User: The target is a response regulator receiver protein from Desulfarculaceae: MYKVLLSTLRPQDLAGLAAGLEKDGRALLAWAQDEPETLTLAQELSPQLVVIDGRGREKQALGLVSKLLMVNAMINTAVVTAVDEEEFHETGEGLGILMPLSPAAGDEAAKALMDKLASVAGPPPA

The starting design is a 75-residue minibinder: SRARDEFKAKNFIKKVVYVMGGAKDVEEFREKVKKDPEFYEAAKEFIEEQLELLRKANPAVYEIAKRIFDDVLNN

Where do they meet?

Advisor: Binder helix 1 lies across target Ser66 to Asn76, Glu93 to Gly96, and Val120, with its Lys15 hydrogen bonding to the backbone of target Ala73 and Ile75. Binder helix 3 covers target Met70 to Met74. All structures and effects here come from computational prediction, with no binding measurements behind them.

User: What does Leu53Ile do in the binder?

Advisor: Predicted affinity falls, so the starting sequence remains the working design. Both side chains rest against target Asn72 from helix 3, and the contacts don't explain the difference.

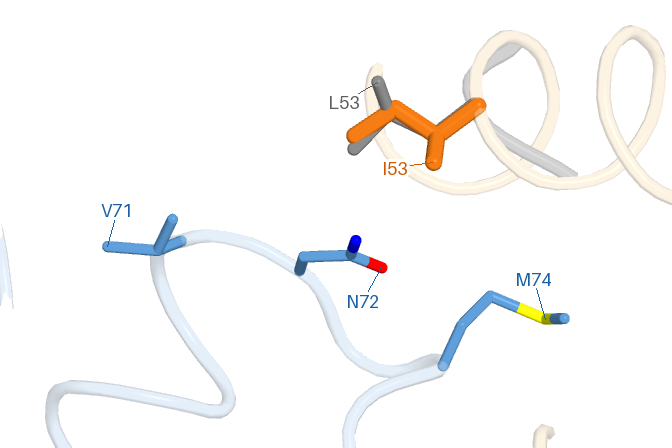
Leu53Ile, with the old side chain gray, the new one orange, and target Val71, Asn72 and Met74 blue. Only one of the repeated predictions is pictured each time, with dashes for its possible hydrogen bonds; the discussion ignores those that don't recur across predictions.

User: And Asn11His?

Advisor: Predicted binding is much stronger, and this candidate becomes the working design. On helix 1, Asn11 only grazes target Asn76 and Val120, whereas histidine hydrogen bonds to Asn76 and sits against Gly96 and Val120. Binder Lys8 also reaches Val120. A ring that can both bond and pack probably outweighs the backbone hydrogen bonds lost from binder Lys14 to target Glu93 and binder Gln50 to target Met70.

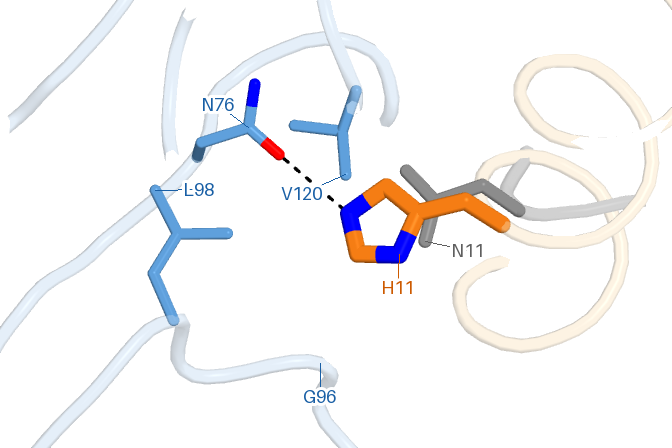
Asn11His beside target Asn76, Gly96 and Val120.

User: How does Tyr18His fare?

Advisor: It is predicted to impair binding severely. Either ring on helix 1 lies against target Gly94 and Leu95, but the smaller, more polar histidine may cover that patch less well.

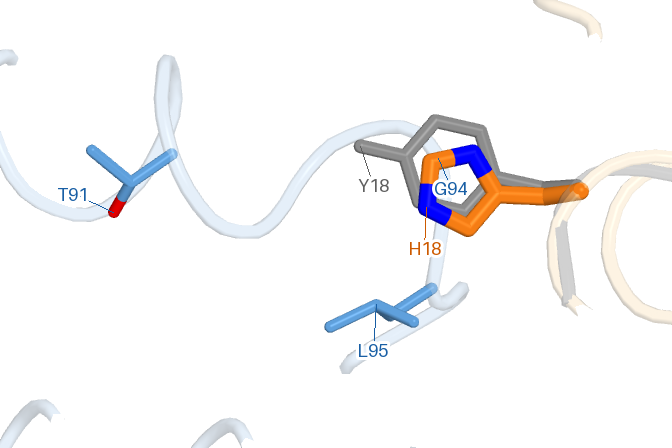
Tyr18His with target Thr91, Gly94 and Leu95.

User: What about Ala57Leu, on helix 3?

Advisor: Predicted affinity falls sharply. Alanine already touches target Met74, and leucine finds no additional partner, so its bulk may be hard to accommodate.

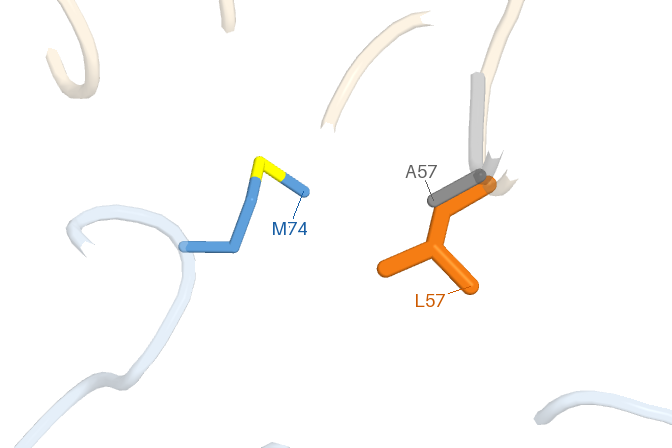
Ala57Leu next to target Met74.

User: What comes of Lys8Ile + Lys14Pro?

Advisor: This candidate has far weaker predicted binding. Ile8 keeps target Val120 but loses Ala121, and Pro14 skims only Gly94, where lysine also brushes Glu93 and Gly96. Binder His11 loses target Asn76 and Gly96, and binder Val19 loses target Ser66. Proline may distort helix 1, though neither change is tested alone.

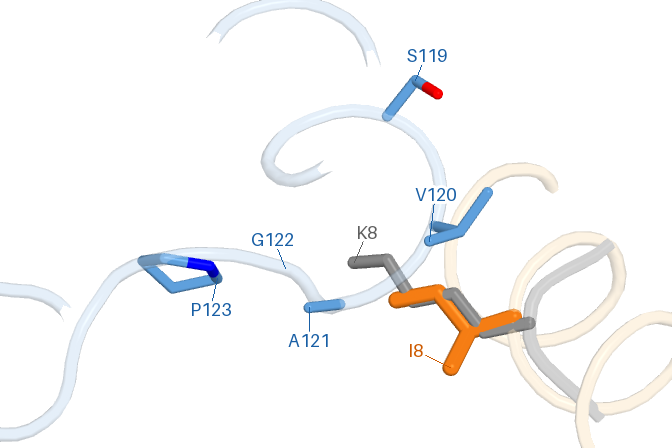
Lys8Ile near target Ser119 through Pro123.

User: And Lys8Arg + Met20Phe?

Advisor: Predicted affinity rises, and both changes enter the working design. Lys8 leans on target Val120 and Ala121; arginine meets Val120 and Gly122 and hydrogen bonds to the backbone of Ala118 and Ser119. Its guanidinium group plausibly suits the carbonyls at this target helix end. Binder Phe20 grazes target Met70, where methionine has no steady contact. The credit can't be divided between the two.

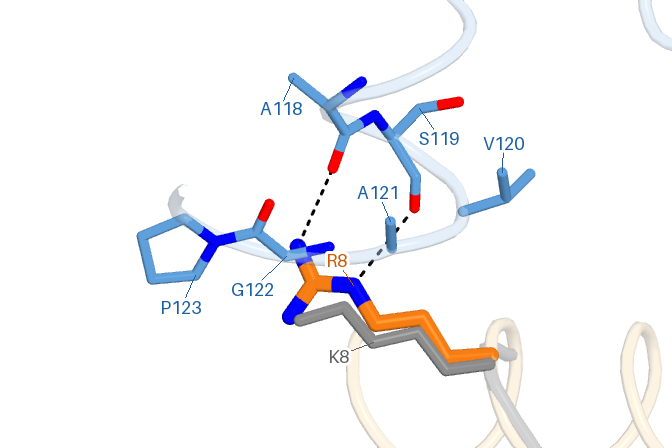
Lys8Arg near target Ala118 through Pro123.

User: What happens with Tyr18Gln + Leu54Phe?

Advisor: The pair is predicted to impair binding greatly. Position 18 still touches target Gly94 and Leu95, and position 54 still touches target Met74, so the contacts leave the cause open. Losing the tyrosine ring or crowding Met74 could each contribute.

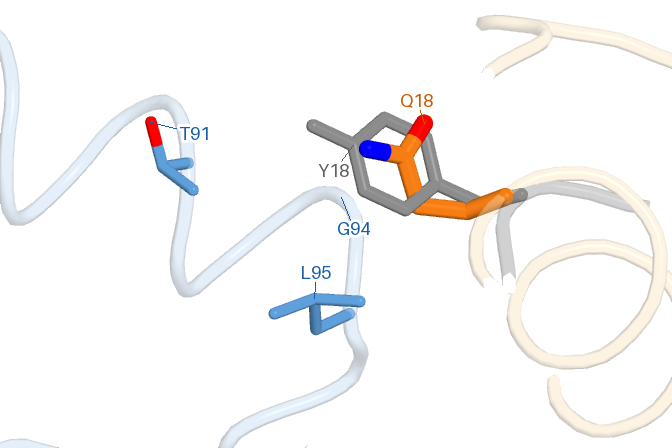
Tyr18Gln with target Thr91, Gly94 and Leu95.

User: How about Ala57Gly?

Advisor: Predicted affinity is essentially unchanged, and the working design keeps alanine. Glycine hardly reaches target Met74, suggesting that the contact made by alanine's methyl group adds little.

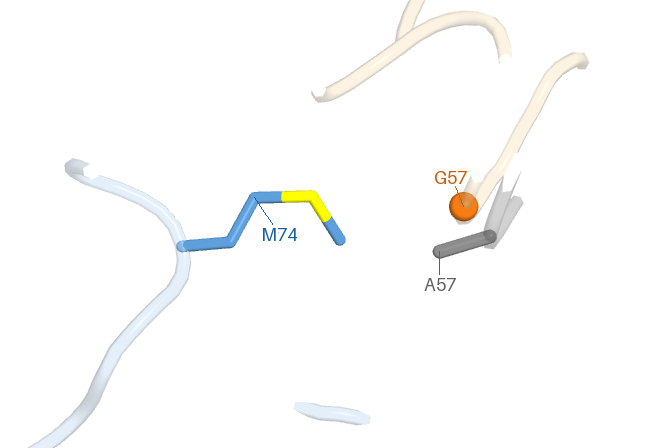
Ala57Gly beside target Met74.

User: What does Tyr18Ser do?

Advisor: Predicted binding is weaker. Serine trades packing against target Gly94 and Leu95 for a hydrogen bond to the Gly94 backbone. Binder Arg8 also loses target Gly122, and binder Lys15 loses target Leu95. The new bond apparently cannot replace a broad aromatic surface.

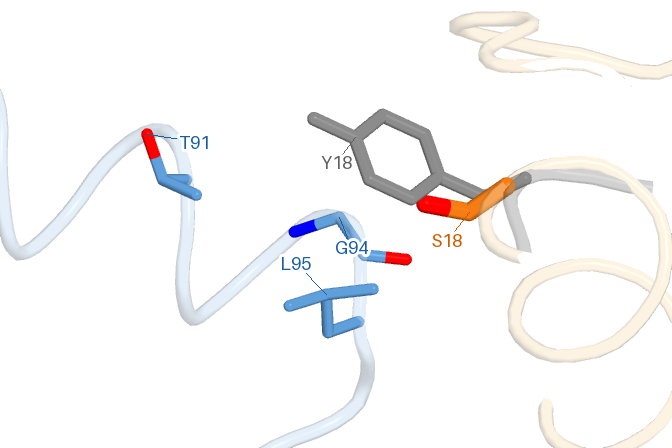
Tyr18Ser with target Thr91, Gly94 and Leu95.

User: And Arg8Val + Gln50Ser?

Advisor: Together they lower predicted affinity. Valine retains only target Val120, while serine loses glutamine's hydrogen bond to the backbone of target Ala73. Binder Arg4 picks up a backbone bond to target Ala118, seemingly too little to compensate. Either shortened side chain could be responsible.

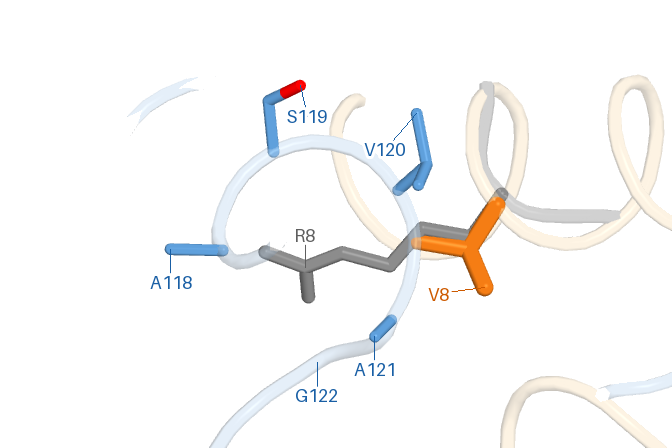
Arg8Val near target Ala118 through Gly122.

User: What about Arg8Leu?

Advisor: Predicted affinity falls steeply. Leucine nestles against target Val120 and Ala121, but its side chain cannot hydrogen bond to Ala118 or Ser119. Binder His11 loses target Gly96, although binder Gln50 regains its bond to target Met70. This single change suggests that arginine's backbone bonds matter.

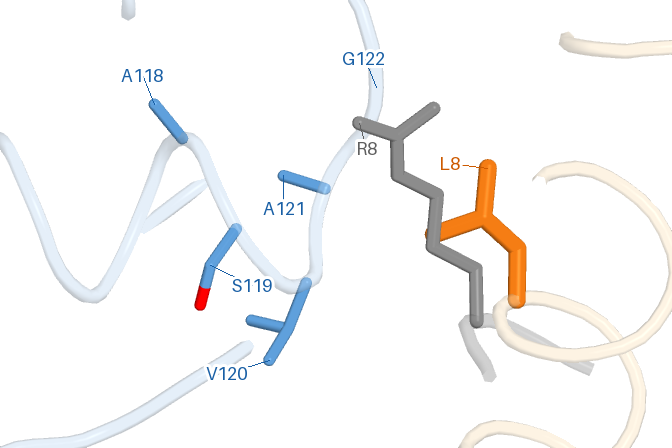
Arg8Leu near target Ala118 through Gly122.

User: How does Arg8Leu + Phe12Trp compare?

Advisor: Predicted binding is weaker than for the working design. Leucine again forfeits arginine's bonds, while tryptophan, like phenylalanine, covers target Ala73 and Met74. Binder Gln50 gains the backbone bond to target Met70 but stops packing against Ala73. The setback is milder than with Arg8Leu alone, so tryptophan may offset some of it.

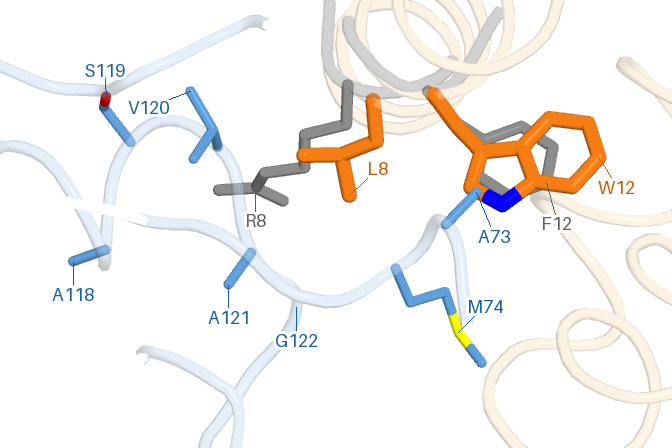
Arg8Leu + Phe12Trp with target Ala73, Met74 and Ala118 through Gly122.

User: And Arg8Leu + His11Arg?

Advisor: This candidate is predicted to impair binding. Leu8 touches only target Val120. Arg11 preserves histidine's Asn76 bond and Val120 contact, and bonds to the Gly96 backbone. Binder Arg4 bonds to the target backbone at Ala118 and Ser119, as does binder Gln50 at Met70, but binder Lys15 loses its Asn76 bond. The gains may partly cushion the loss of Arg8.

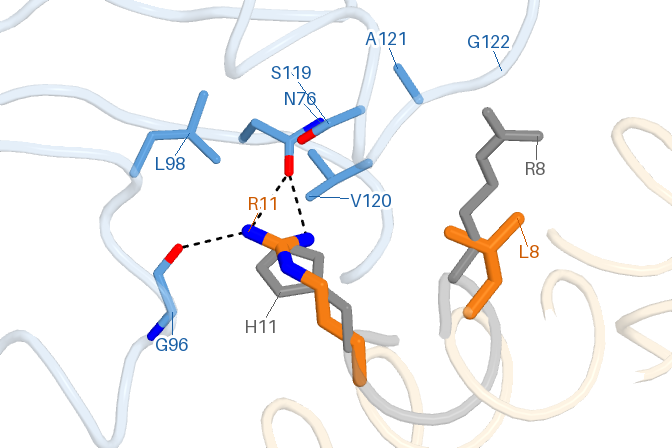
Arg8Leu + His11Arg with target Asn76, Gly96 and Ser119 through Gly122.

User: What does Gln50Phe do?

Advisor: Predicted binding is far weaker. Glutamine on helix 3 touches target Ala73 and donates a hydrogen bond to its backbone, which a phenyl ring cannot do. That is only a possible cause, since this candidate has no reliable modelled placement on the target.

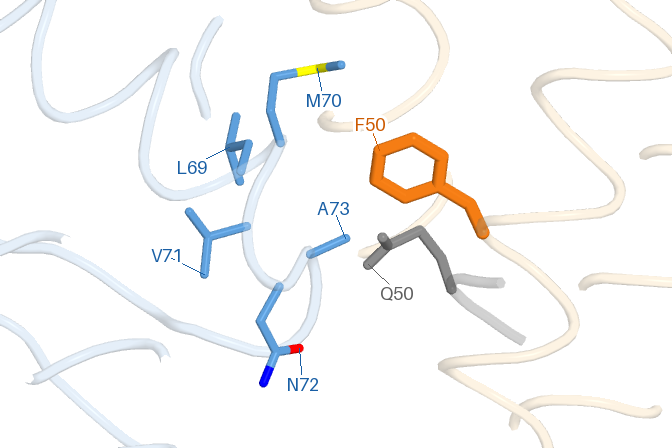
Gln50Phe near target Leu69 through Ala73.

User: What about Tyr18Leu + Val19Phe?

Advisor: There is a large fall in predicted affinity. In the working design, Tyr18 covers target Gly94 and Leu95, and Val19 fits against target Ser66, Leu69 and Met70. Removing one ring or forcing in another might upset that fit, but the modelled complex is too uncertain to assign new contacts.

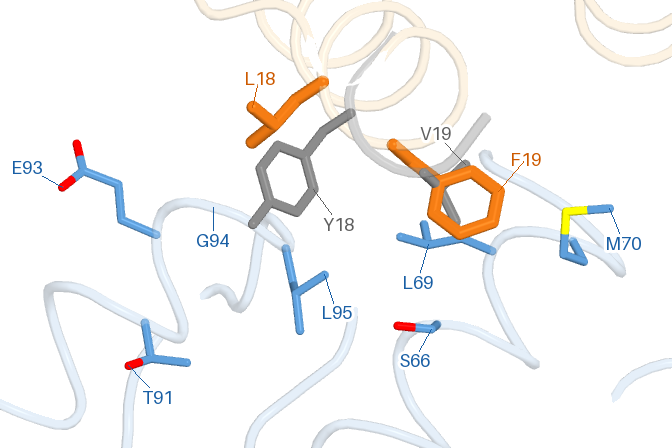
Tyr18Leu + Val19Phe with target Ser66, Leu69, Met70, Gly94 and Leu95.

User: And Phe12Trp alone?

Advisor: It is predicted to improve binding and joins the working design. The larger ring on helix 1 meets the same target residues, Ala73 and Met74, perhaps covering their nonpolar surface more fully. Binder Phe20 now settles against target Met70, while binder Gln50 loses its packing against Ala73.

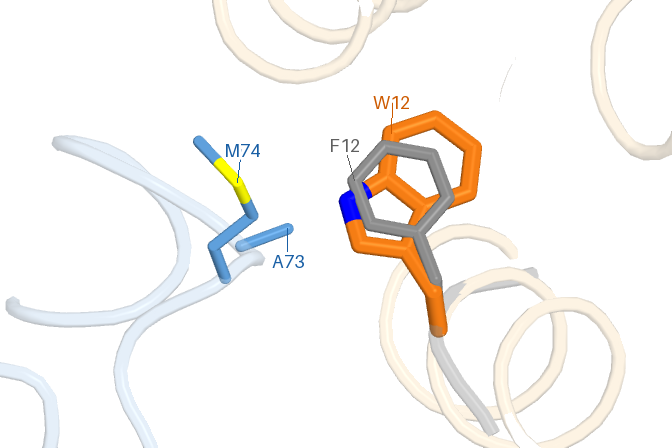
Phe12Trp beside target Ala73 and Met74.

User: Which design is best overall?

Advisor: The one carrying Lys8Arg + Asn11His + Phe12Trp + Met20Phe, with a confidently modelled interface and much stronger predicted binding than the start: SRARDEFRAKHWIKKVVYVFGGAKDVEEFREKVKKDPEFYEAAKEFIEEQLELLRKANPAVYEIAKRIFDDVLNN

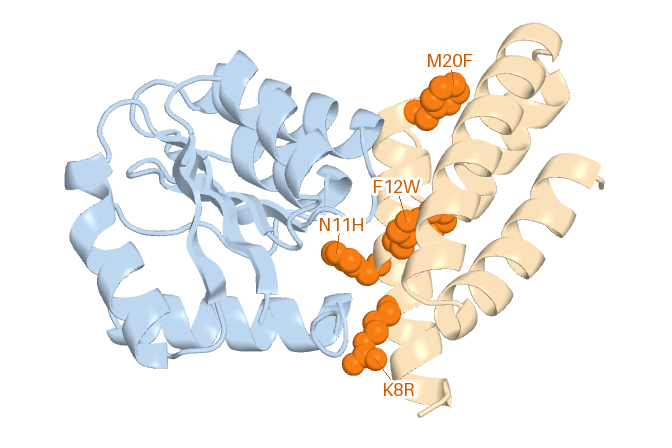
The final complex, with the target pale blue, the binder pale orange and side chains that differ from the start as orange spheres.

User: What does this target want from a binder?

Advisor: The predictions favor hydrogen bond donors that reach its backbone and Asn76: binder Arg8 at target Ser119, His11 at Asn76, and Gln50 at Met70 and Ala73. Binder Lys15 bonds to target Ala73, Ile75 and Asn76, though no candidate varies it.

They also favor broad aromatics, with binder Trp12 over target Ala73 and Met74, and Tyr18 over Gly94 and Leu95. Binder Val19, Phe20 and Phe46 supply nonpolar contact around target Met70, with their separate contributions untested. Position 53 does better with leucine than isoleucine, and position 57 is best kept small.

They argue against aliphatic replacements for Arg8, smaller residues at 18, phenylalanine at 50 and, more tentatively, proline within helix 1.